# A nanobody against the lectin domain of beta-galactosidase 14

Our target was the SUEL-type lectin domain of beta-galactosidase 14 from Arabidopsis thaliana. The site consisted mainly of beta strands and their neighbouring loops.

Target sequence: KDMRLKAVMRCPPEKQMVEVQFASFGDPTGTCGNFTMGKCSASKSKEVVEKECLGRNYCSIVVARETFGDKGCPEIVKTLAVQVKCE

Starting nanobody: EVQLVESGGGLVQPGGSLRLSCAASGFTFSSYYMSWVRQAPGKGLEWIGVIFTDGEAHYNPSLKSLVTISRDNSKNTLYLQMNSLRAEDTATYYCARDASSENSFMVTLEPIWGQGTTVTVSS

A model of the two together, with the target as the first chain:
Amino acid sequence: KDMRLKAVMRCPPEKQMVEVQFASFGDPTGTCGNFTMGKCSASKSKEVVEKECLGRNYCSIVVARETFGDKGCPEIVKTLAVQVKCE
Amino acid sequence: EVQLVESGGGLVQPGGSLRLSCAASGFTFSSYYMSWVRQAPGKGLEWIGVIFTDGEAHYNPSLKSLVTISRDNSKNTLYLQMNSLRAEDTATYYCARDASSENSFMVTLEPIWGQGTTVTVSS
């Protein structure tokens, strides 16, 4: 199976991701530091991001419905929004 | 209006090299990570790599030896240098706007990308 579109993040040098402050795969809105969860957020969004990213300087996430086990709101174009704290 | 326009594709012989360009407009290019992806005829999308705002790049491990991603923030242009091309590298190549900052991102399943530029490697 070919690789799909990935979302990537990194912390500044010598820091790592210690907290996922926001994660939503669905219909989030907003900008960095001010994200708002919509009505169609996959329930496992935060857990998935935490598993892939905590304790790391760099992480990547395949942005796809199967990554999040998401079956809700099939008619919308899904968006992944993430905010982390680096320390 | 956000626009990405890829160029530089064409016909090239096996073993050859090619540099693709992606001209960006309608957004603050220097504030966004940028990616290259490709799609071979009849196949799904294949991620090539990402370049961060400071020029550090990360690549699909299977393509790392063949490609180099670079950017010129003063020209709002993203580049993909491809070397030692093979027939399996025949594809339409797309640039895409990726996450906007180092500790956060917002990416849709249908990212903003251009129309693509076609590379044909003929053996």

The nanobody's CDR3 loop paired backbone to backbone with the target from Lys78 to Val84, while CDR2 covered target Val8, Arg10 and Tyr58. Numbering is sequential along each chain, not by antibody convention. Replaced residues always belong to the nanobody, and their contact partners to the target.

Every structure and binding change here was predicted by computation, not observed in an experiment.

## CDR3 and the loops beside it

The first mutant changed glutamate 56 to tyrosine, aspartate 98 to valine, serine 104 to isoleucine and threonine 108 to serine. Glu56 had formed a salt bridge with Arg10, Asp98 had grazed Lys6 and Val8, Ser104 had met Cys32 and Gln83, and Thr108 had rested on Thr79. Predicted binding was reduced. No reliable pose emerged to explain why, and the starting nanobody remained the working design.

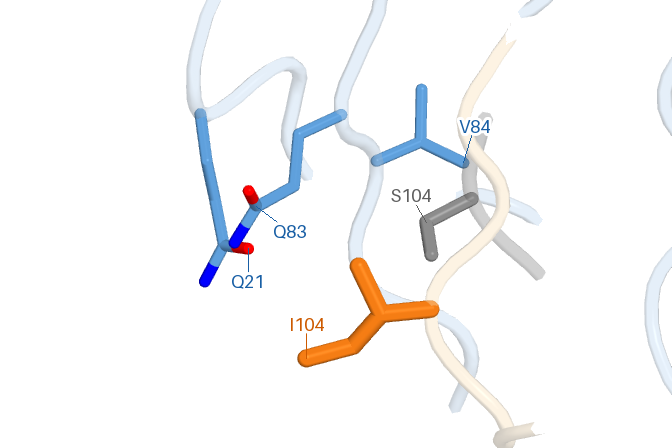
Serine 104 (gray, old binder laid onto the new pose) to isoleucine (orange), with target Gln21, Gln83 and Val84 (blue). The close-ups each come from a single predicted structure, whose polar contacts are dashed; the text goes by what most predictions agree on, which may be fewer bonds.

In CDR1, tyrosine 33 to tryptophan enlarged a ring lying against Val8. Predicted binding was essentially unchanged, and the pose was uncertain.

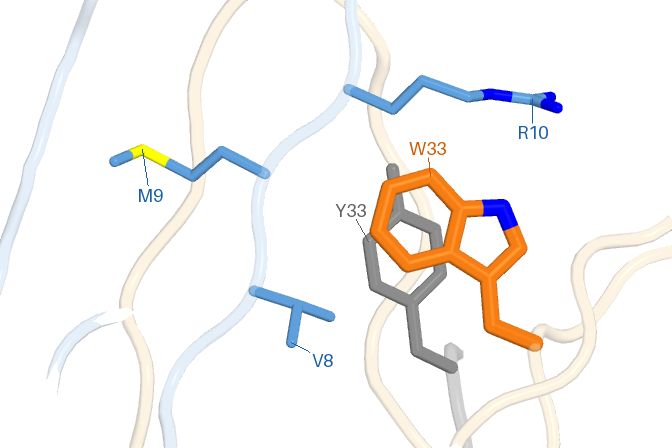
Tyrosine 33 to tryptophan, with target Val8, Met9 and Arg10.

Glutamate 102 to tyrosine altered a CDR3 residue holding Arg10 by a salt bridge and a backbone hydrogen bond. Predicted affinity stayed about level. The pose was unresolved, but the charge seemed dispensable.

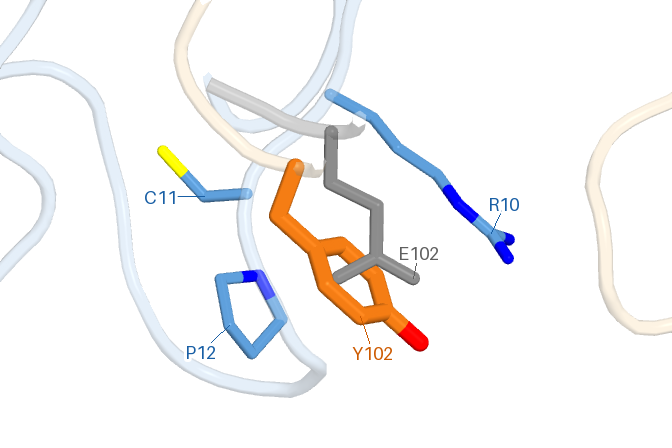
Glutamate 102 to tyrosine, with target Arg10, Cys11 and Pro12.

Threonine 108 to serine, alone, removed a methyl group beside Thr79. Predicted binding hardly moved. Serine only brushed the target, suggesting that this packing mattered little here.

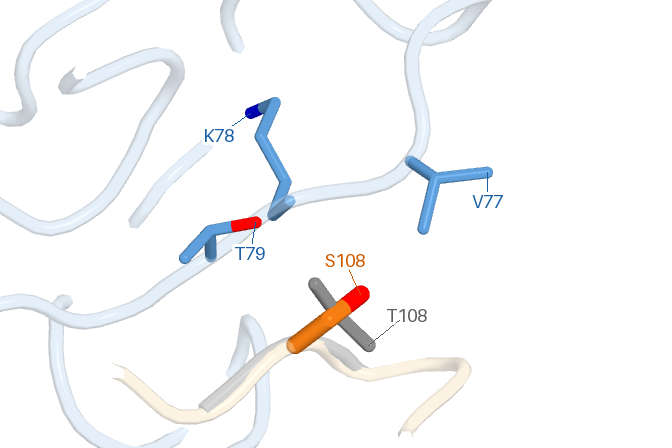
Threonine 108 to serine, with target Val77, Lys78 and Thr79.

Serine 101 to asparagine lengthened a side chain that just reached Cys32. Predicted affinity was similar, so asparagine's closer fit against Cys32 apparently added little. None of these replacements was kept.

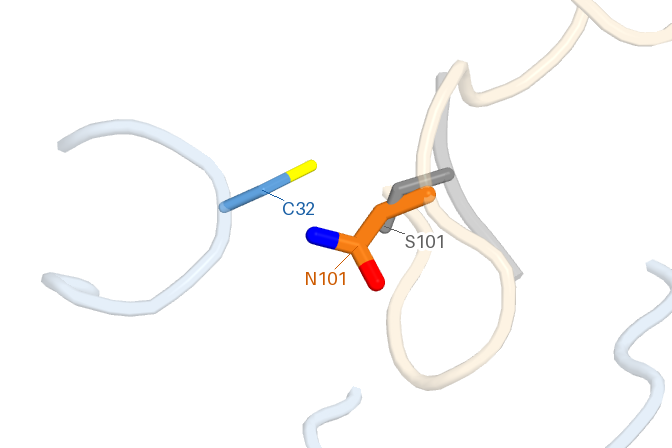
Serine 101 to asparagine, with target Cys32.

The next mutant combined glutamate 102 to tryptophan, methionine 106 to tyrosine, valine 107 to isoleucine and threonine 108 to arginine. Glu102 had held Arg10, Met106 had nestled among Pro28, Thr29, Phe35, Thr79 and Ala81, Val107 had paired with Leu80's backbone, and Thr108 had touched Thr79. Predicted affinity decreased, and the set was dropped. Larger side chains may have crowded the paired strands, though no dependable pose showed this.

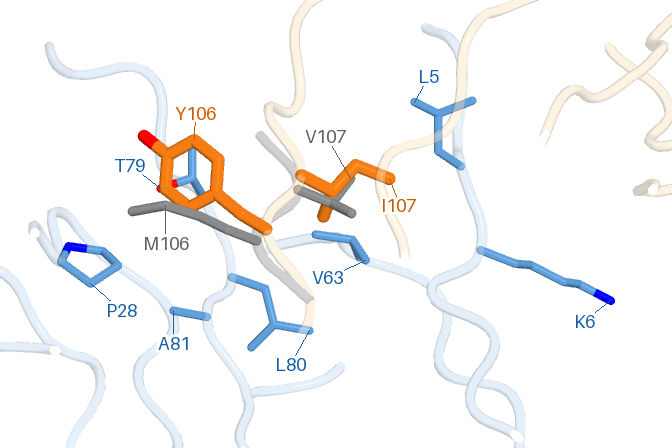
Methionine 106 to tyrosine and valine 107 to isoleucine, with target Pro28, Val63, Thr79 and Leu80.

## The flanks of the CDR3 strand

Leucine 109 to glutamate put a charge where leucine had leaned on Val63 and Lys78. Predicted binding was improved, and this became the working design. Glu109 kept the backbone pairing with Lys78, added a hydrogen bond to that backbone, packed against Val77 and formed a salt bridge with Arg65. Pairing with this positively charged helix residue probably drove the gain. Elsewhere, the nanobody's Glu102 lost its bridge to Arg10.

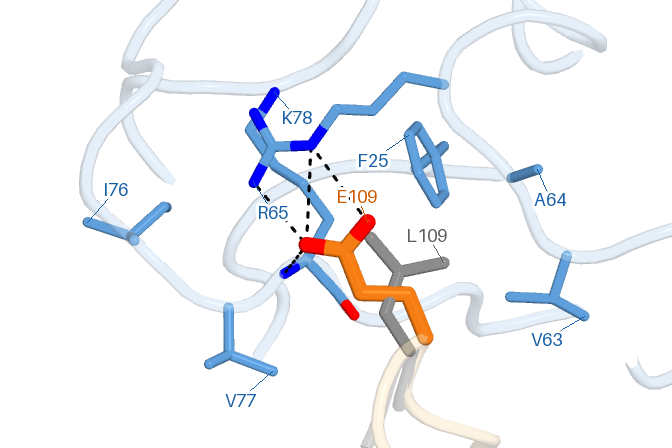
Leucine 109 to glutamate, with target Val63, Arg65, Val77 and Lys78.

Glutamate 102 to glycine removed a side chain that by now rested on Pro12. Predicted affinity increased, and glycine was carried forward. It only skimmed Arg10, while the nanobody's Asp98 gained a hydrogen bond to Val8's backbone. Glycine's flexibility may have let the loop settle more comfortably.

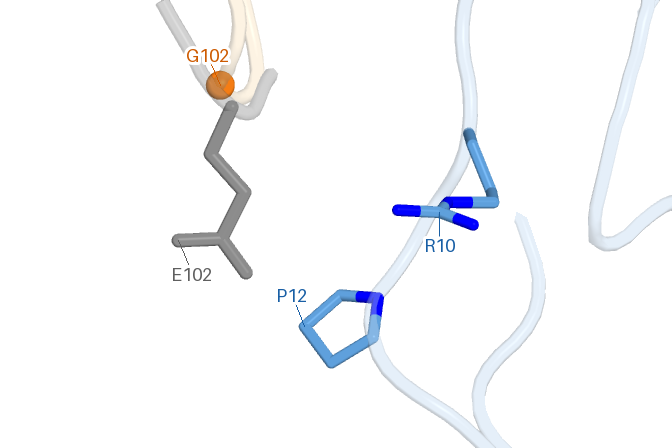
Glutamate 102 to glycine, with target Arg10 and Pro12.

Then came aspartate 98 to isoleucine, alanine 99 to glutamate, serine 100 to glycine and threonine 108 to serine. Asp98 had bonded to Val8, Ala99 had grazed it, Ser100 had lacked a stable partner, and Thr108 had lightly touched Val63 and Val77 through Thr79. Predicted binding was slightly improved, and all four joined the working design. Ile98 packed against Leu5, Glu99 and Gly100 made no lasting contact, and Ser108 stayed peripheral. The nanobody's Gly102 also gained a backbone hydrogen bond with Arg10. The hydrophobic contact at Leu5 may have helped, but this mutant could not separate the contributions.

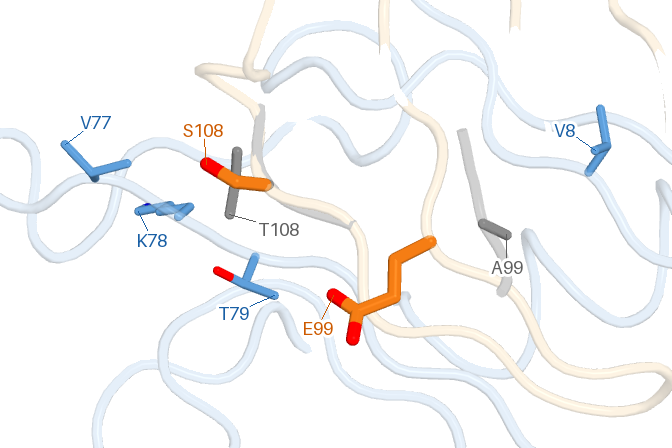
Threonine 108 to serine and alanine 99 to glutamate, with target Val8, Val77, Lys78 and Thr79.

Glutamate 110 to tryptophan replaced an acid lying against Val77. Predicted affinity decreased sharply, so glutamate stayed. Tryptophan still touched Val77, but the nanobody's Gly102 lost its bond to Arg10. Perhaps the added bulk or missing charge shifted the loop.

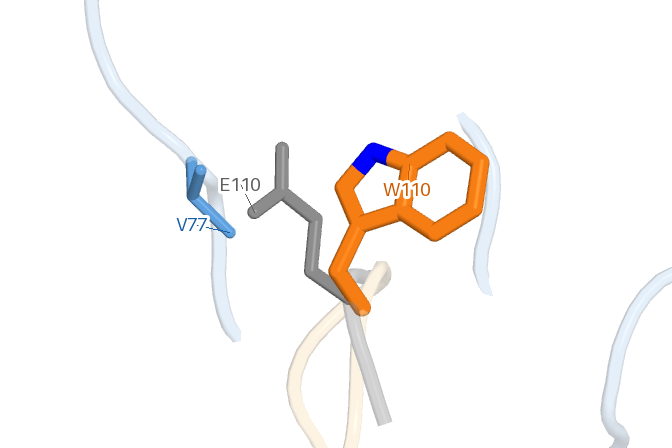
Glutamate 110 to tryptophan, with target Val77.

## Around the target's Arg10

In CDR2, glutamate 56 to tyrosine exchanged a salt-bridge partner of Arg10 for an aromatic ring. Predicted binding was greatly reduced. Tyrosine lay against the arginine, but packing apparently could not substitute for charge pairing.

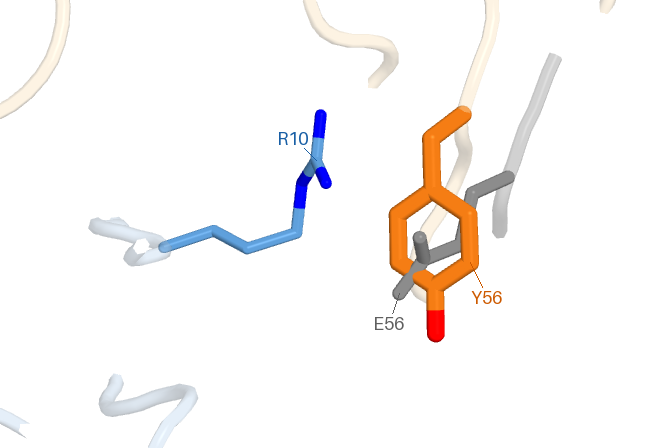
Glutamate 56 to tyrosine, with target Arg10.

Glutamate 56 to tyrosine returned alongside tyrosine 32 to aspartate, tyrosine 33 to tryptophan and glycine 102 to aspartate. Tyr32 had lacked a steady partner, Tyr33 had covered Val8, and Glu56 and Gly102 had held Arg10. Predicted affinity decreased, leaving the working design in place. Asp32 stayed free, Trp33 reached Val8 and Met9, and Tyr56 scarcely met Arg10. Asp102 formed its own salt bridge with Arg10, possibly offsetting part of the loss.

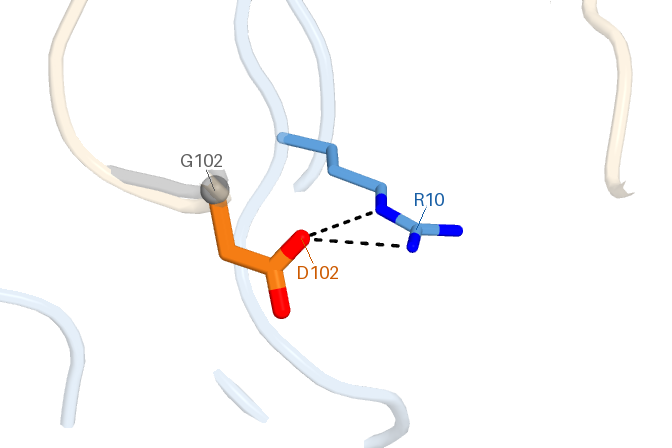
Glycine 102 to aspartate, with target Arg10.

## Across the CDR3 and CDR2 contacts

Another mutant took isoleucine 98 to aspartate, serine 101 to aspartate, glycine 102 to glutamate and glutamate 109 to leucine. Their respective partners had included Leu5, Cys32 (faintly), Arg10 and Arg65. The decrease in predicted affinity was large. Asp98 left Leu5, Asp101 only grazed Cys32, Glu102 traded Arg10 for Pro12, and Leu109 gave up the Arg65 bridge. Undoing several earlier replacements together probably accounted for it.

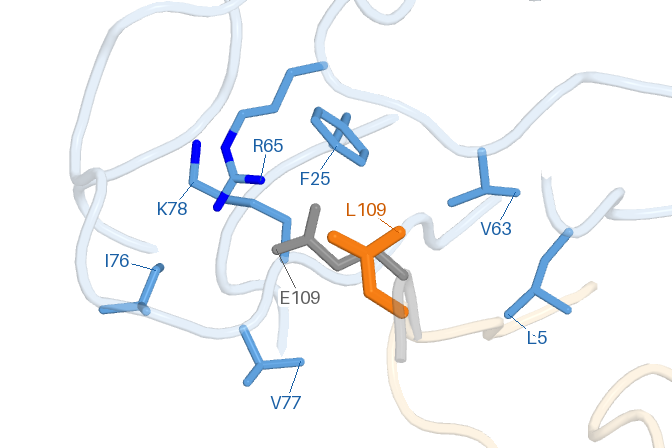
Glutamate 109 to leucine, with target Val63, Arg65 and Lys78.

Next were histidine 58 to methionine, alanine 96 to methionine, phenylalanine 105 to methionine and glutamate 109 to valine. His58 had touched target Tyr58, Ala96 had brushed Leu5, Phe105 had sat among Ala7, Met9, Leu80 and Val82, and Glu109 had bridged to Arg65. Predicted binding was strongly reduced. All the new side chains found hydrophobic contacts, but Met105 no longer packed against Leu80 or Val82, and Val109 could not form the salt bridge. Either loss could have contributed.

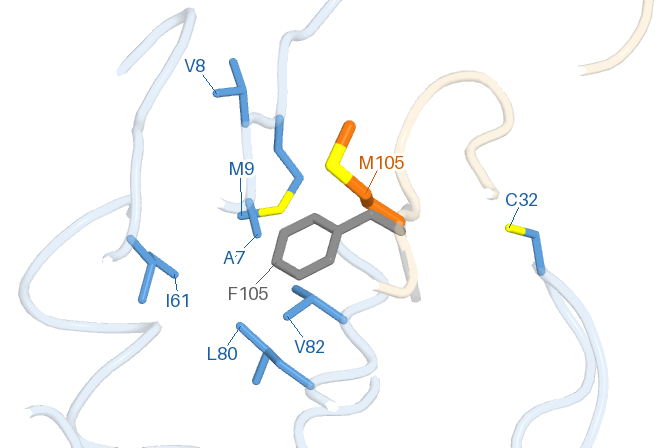
Phenylalanine 105 to methionine, with target Ala7, Met9, Leu80 and Val82.

Glutamate 56 to glycine came with glycine 102 to glutamate, serine 104 to isoleucine and phenylalanine 105 to tyrosine. Glu56 and Gly102 had engaged Arg10, Ser104 had met Cys32 and Gln83, and Phe105 had occupied its hydrophobic patch. Predicted affinity decreased steeply. Without a trustworthy pose, removal of the acid at 56 was only a plausible cause.

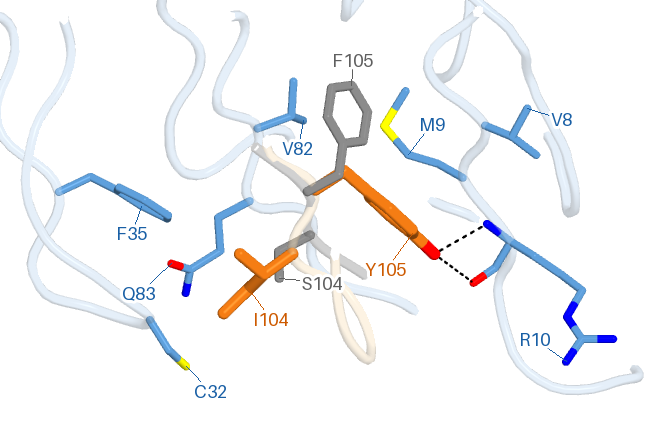
Phenylalanine 105 to tyrosine and serine 104 to isoleucine, with target Met9, Cys32, Val82 and Gln83.

A related mutant carried tyrosine 33 to tryptophan, glutamate 56 to tyrosine, glycine 102 to glutamate and phenylalanine 105 to tyrosine. The old residues had contacted Val8, Arg10 and the patch around Met9. Predicted binding was much reduced. The pose was unreliable, though Tyr56 alone had already been very costly.

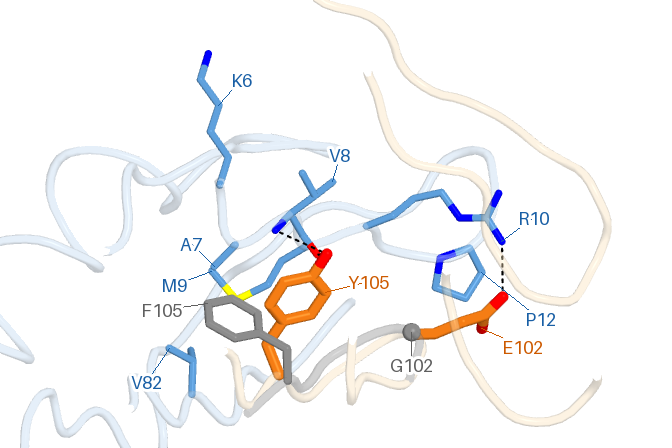
Phenylalanine 105 to tyrosine and glycine 102 to glutamate, with target Met9, Arg10, Pro12 and Val82.

Phenylalanine 52 to glutamate was combined with asparagine 103 to isoleucine, phenylalanine 105 to arginine and glutamate 110 to tryptophan. Phe52 had covered Val8 through Arg10 and Tyr58, Asn103 had bonded to Val84, Phe105 had filled its patch, and Glu110 had touched Val77. Predicted affinity decreased greatly, and no clear pose emerged. Charges probably suited the phenylalanine sites poorly, but Trp110 alone might have sufficed.

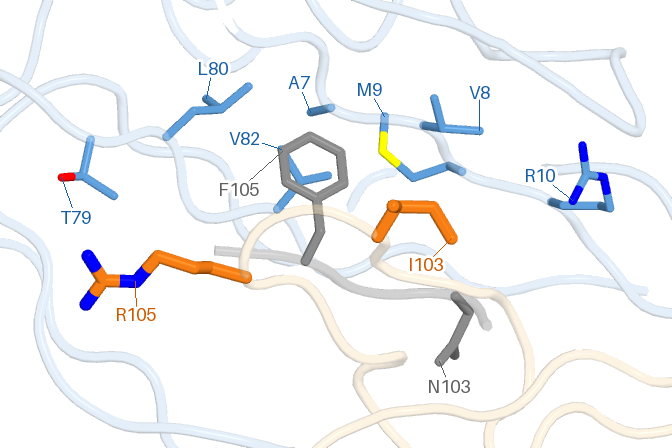
Phenylalanine 105 to arginine and asparagine 103 to isoleucine, with target Ala7, Met9, Leu80 and Val82.

Histidine 58 to aspartate replaced the CDR2 ring resting on target Tyr58. Predicted binding was severely reduced. Aspartate still packed there and added a hydrogen bond, but the nanobody's Phe52 lost Met9 and Tyr58, and its Tyr33 lost Val8. The disturbed aromatic packing probably outweighed the new bond.

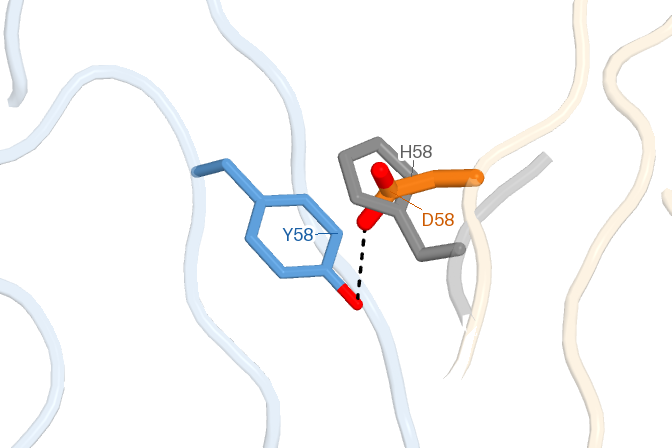
Histidine 58 to aspartate, with target Tyr58.

Serine 108 to threonine, made on the same working design, restored a methyl group where serine had skimmed Leu5, Val63 and Val77 through Thr79. Predicted affinity decreased sharply. Threonine made the same light contacts, so these did not explain the result. Packing shifted elsewhere, and since the opposite replacement had been neutral in the starting nanobody, the effect probably depended on the surrounding sequence.

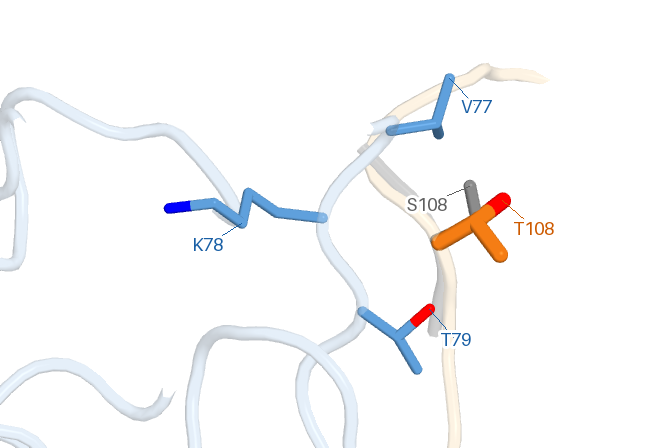
Serine 108 to threonine, with target Val77, Lys78 and Thr79.

## The whole interface

The best design carried Ile98, Glu99, Gly100, Gly102, Ser108 and Glu109, all in CDR3. Its predicted binding was greatly improved over the start, with moderate confidence in the modelled interface.

Final nanobody: EVQLVESGGGLVQPGGSLRLSCAASGFTFSSYYMSWVRQAPGKGLEWIGVIFTDGEAHYNPSLKSLVTISRDNSKNTLYLQMNSLRAEDTATYYCARIEGSGNSFMVSEEPIWGQGTTVTVSS

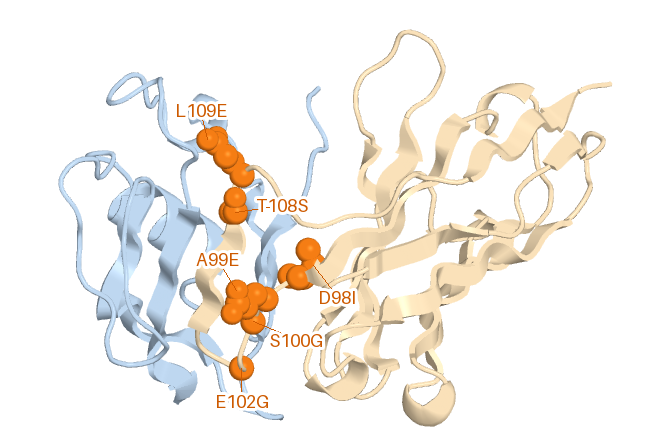
The final complex, target pale blue and nanobody pale orange, with side chains that differ from the start as orange spheres.

So what did this target want? The predictions favored a CDR3 backbone paired with target Lys78, Leu80, Val82 and Val84, with the binder's Phe105 and Met106 supplying hydrophobic packing. They favored acids facing the target's arginines: binder Glu109 at Arg65, and Glu56, alongside the untested Asp54, at Arg10. Within the final loop, they preferred a flexible glycine at 102, a small serine at 108 and possibly a hydrophobic residue at 98.

The predictions argued against binder tyrosine at 56, aspartate at 58 and tryptophan at 110. Every mutant that replaced Phe105 also fared much worse, although none changed it alone. Above all, they favored new contacts that left the CDR2 salt bridges and the aromatic packing around target Val8 and Tyr58 intact.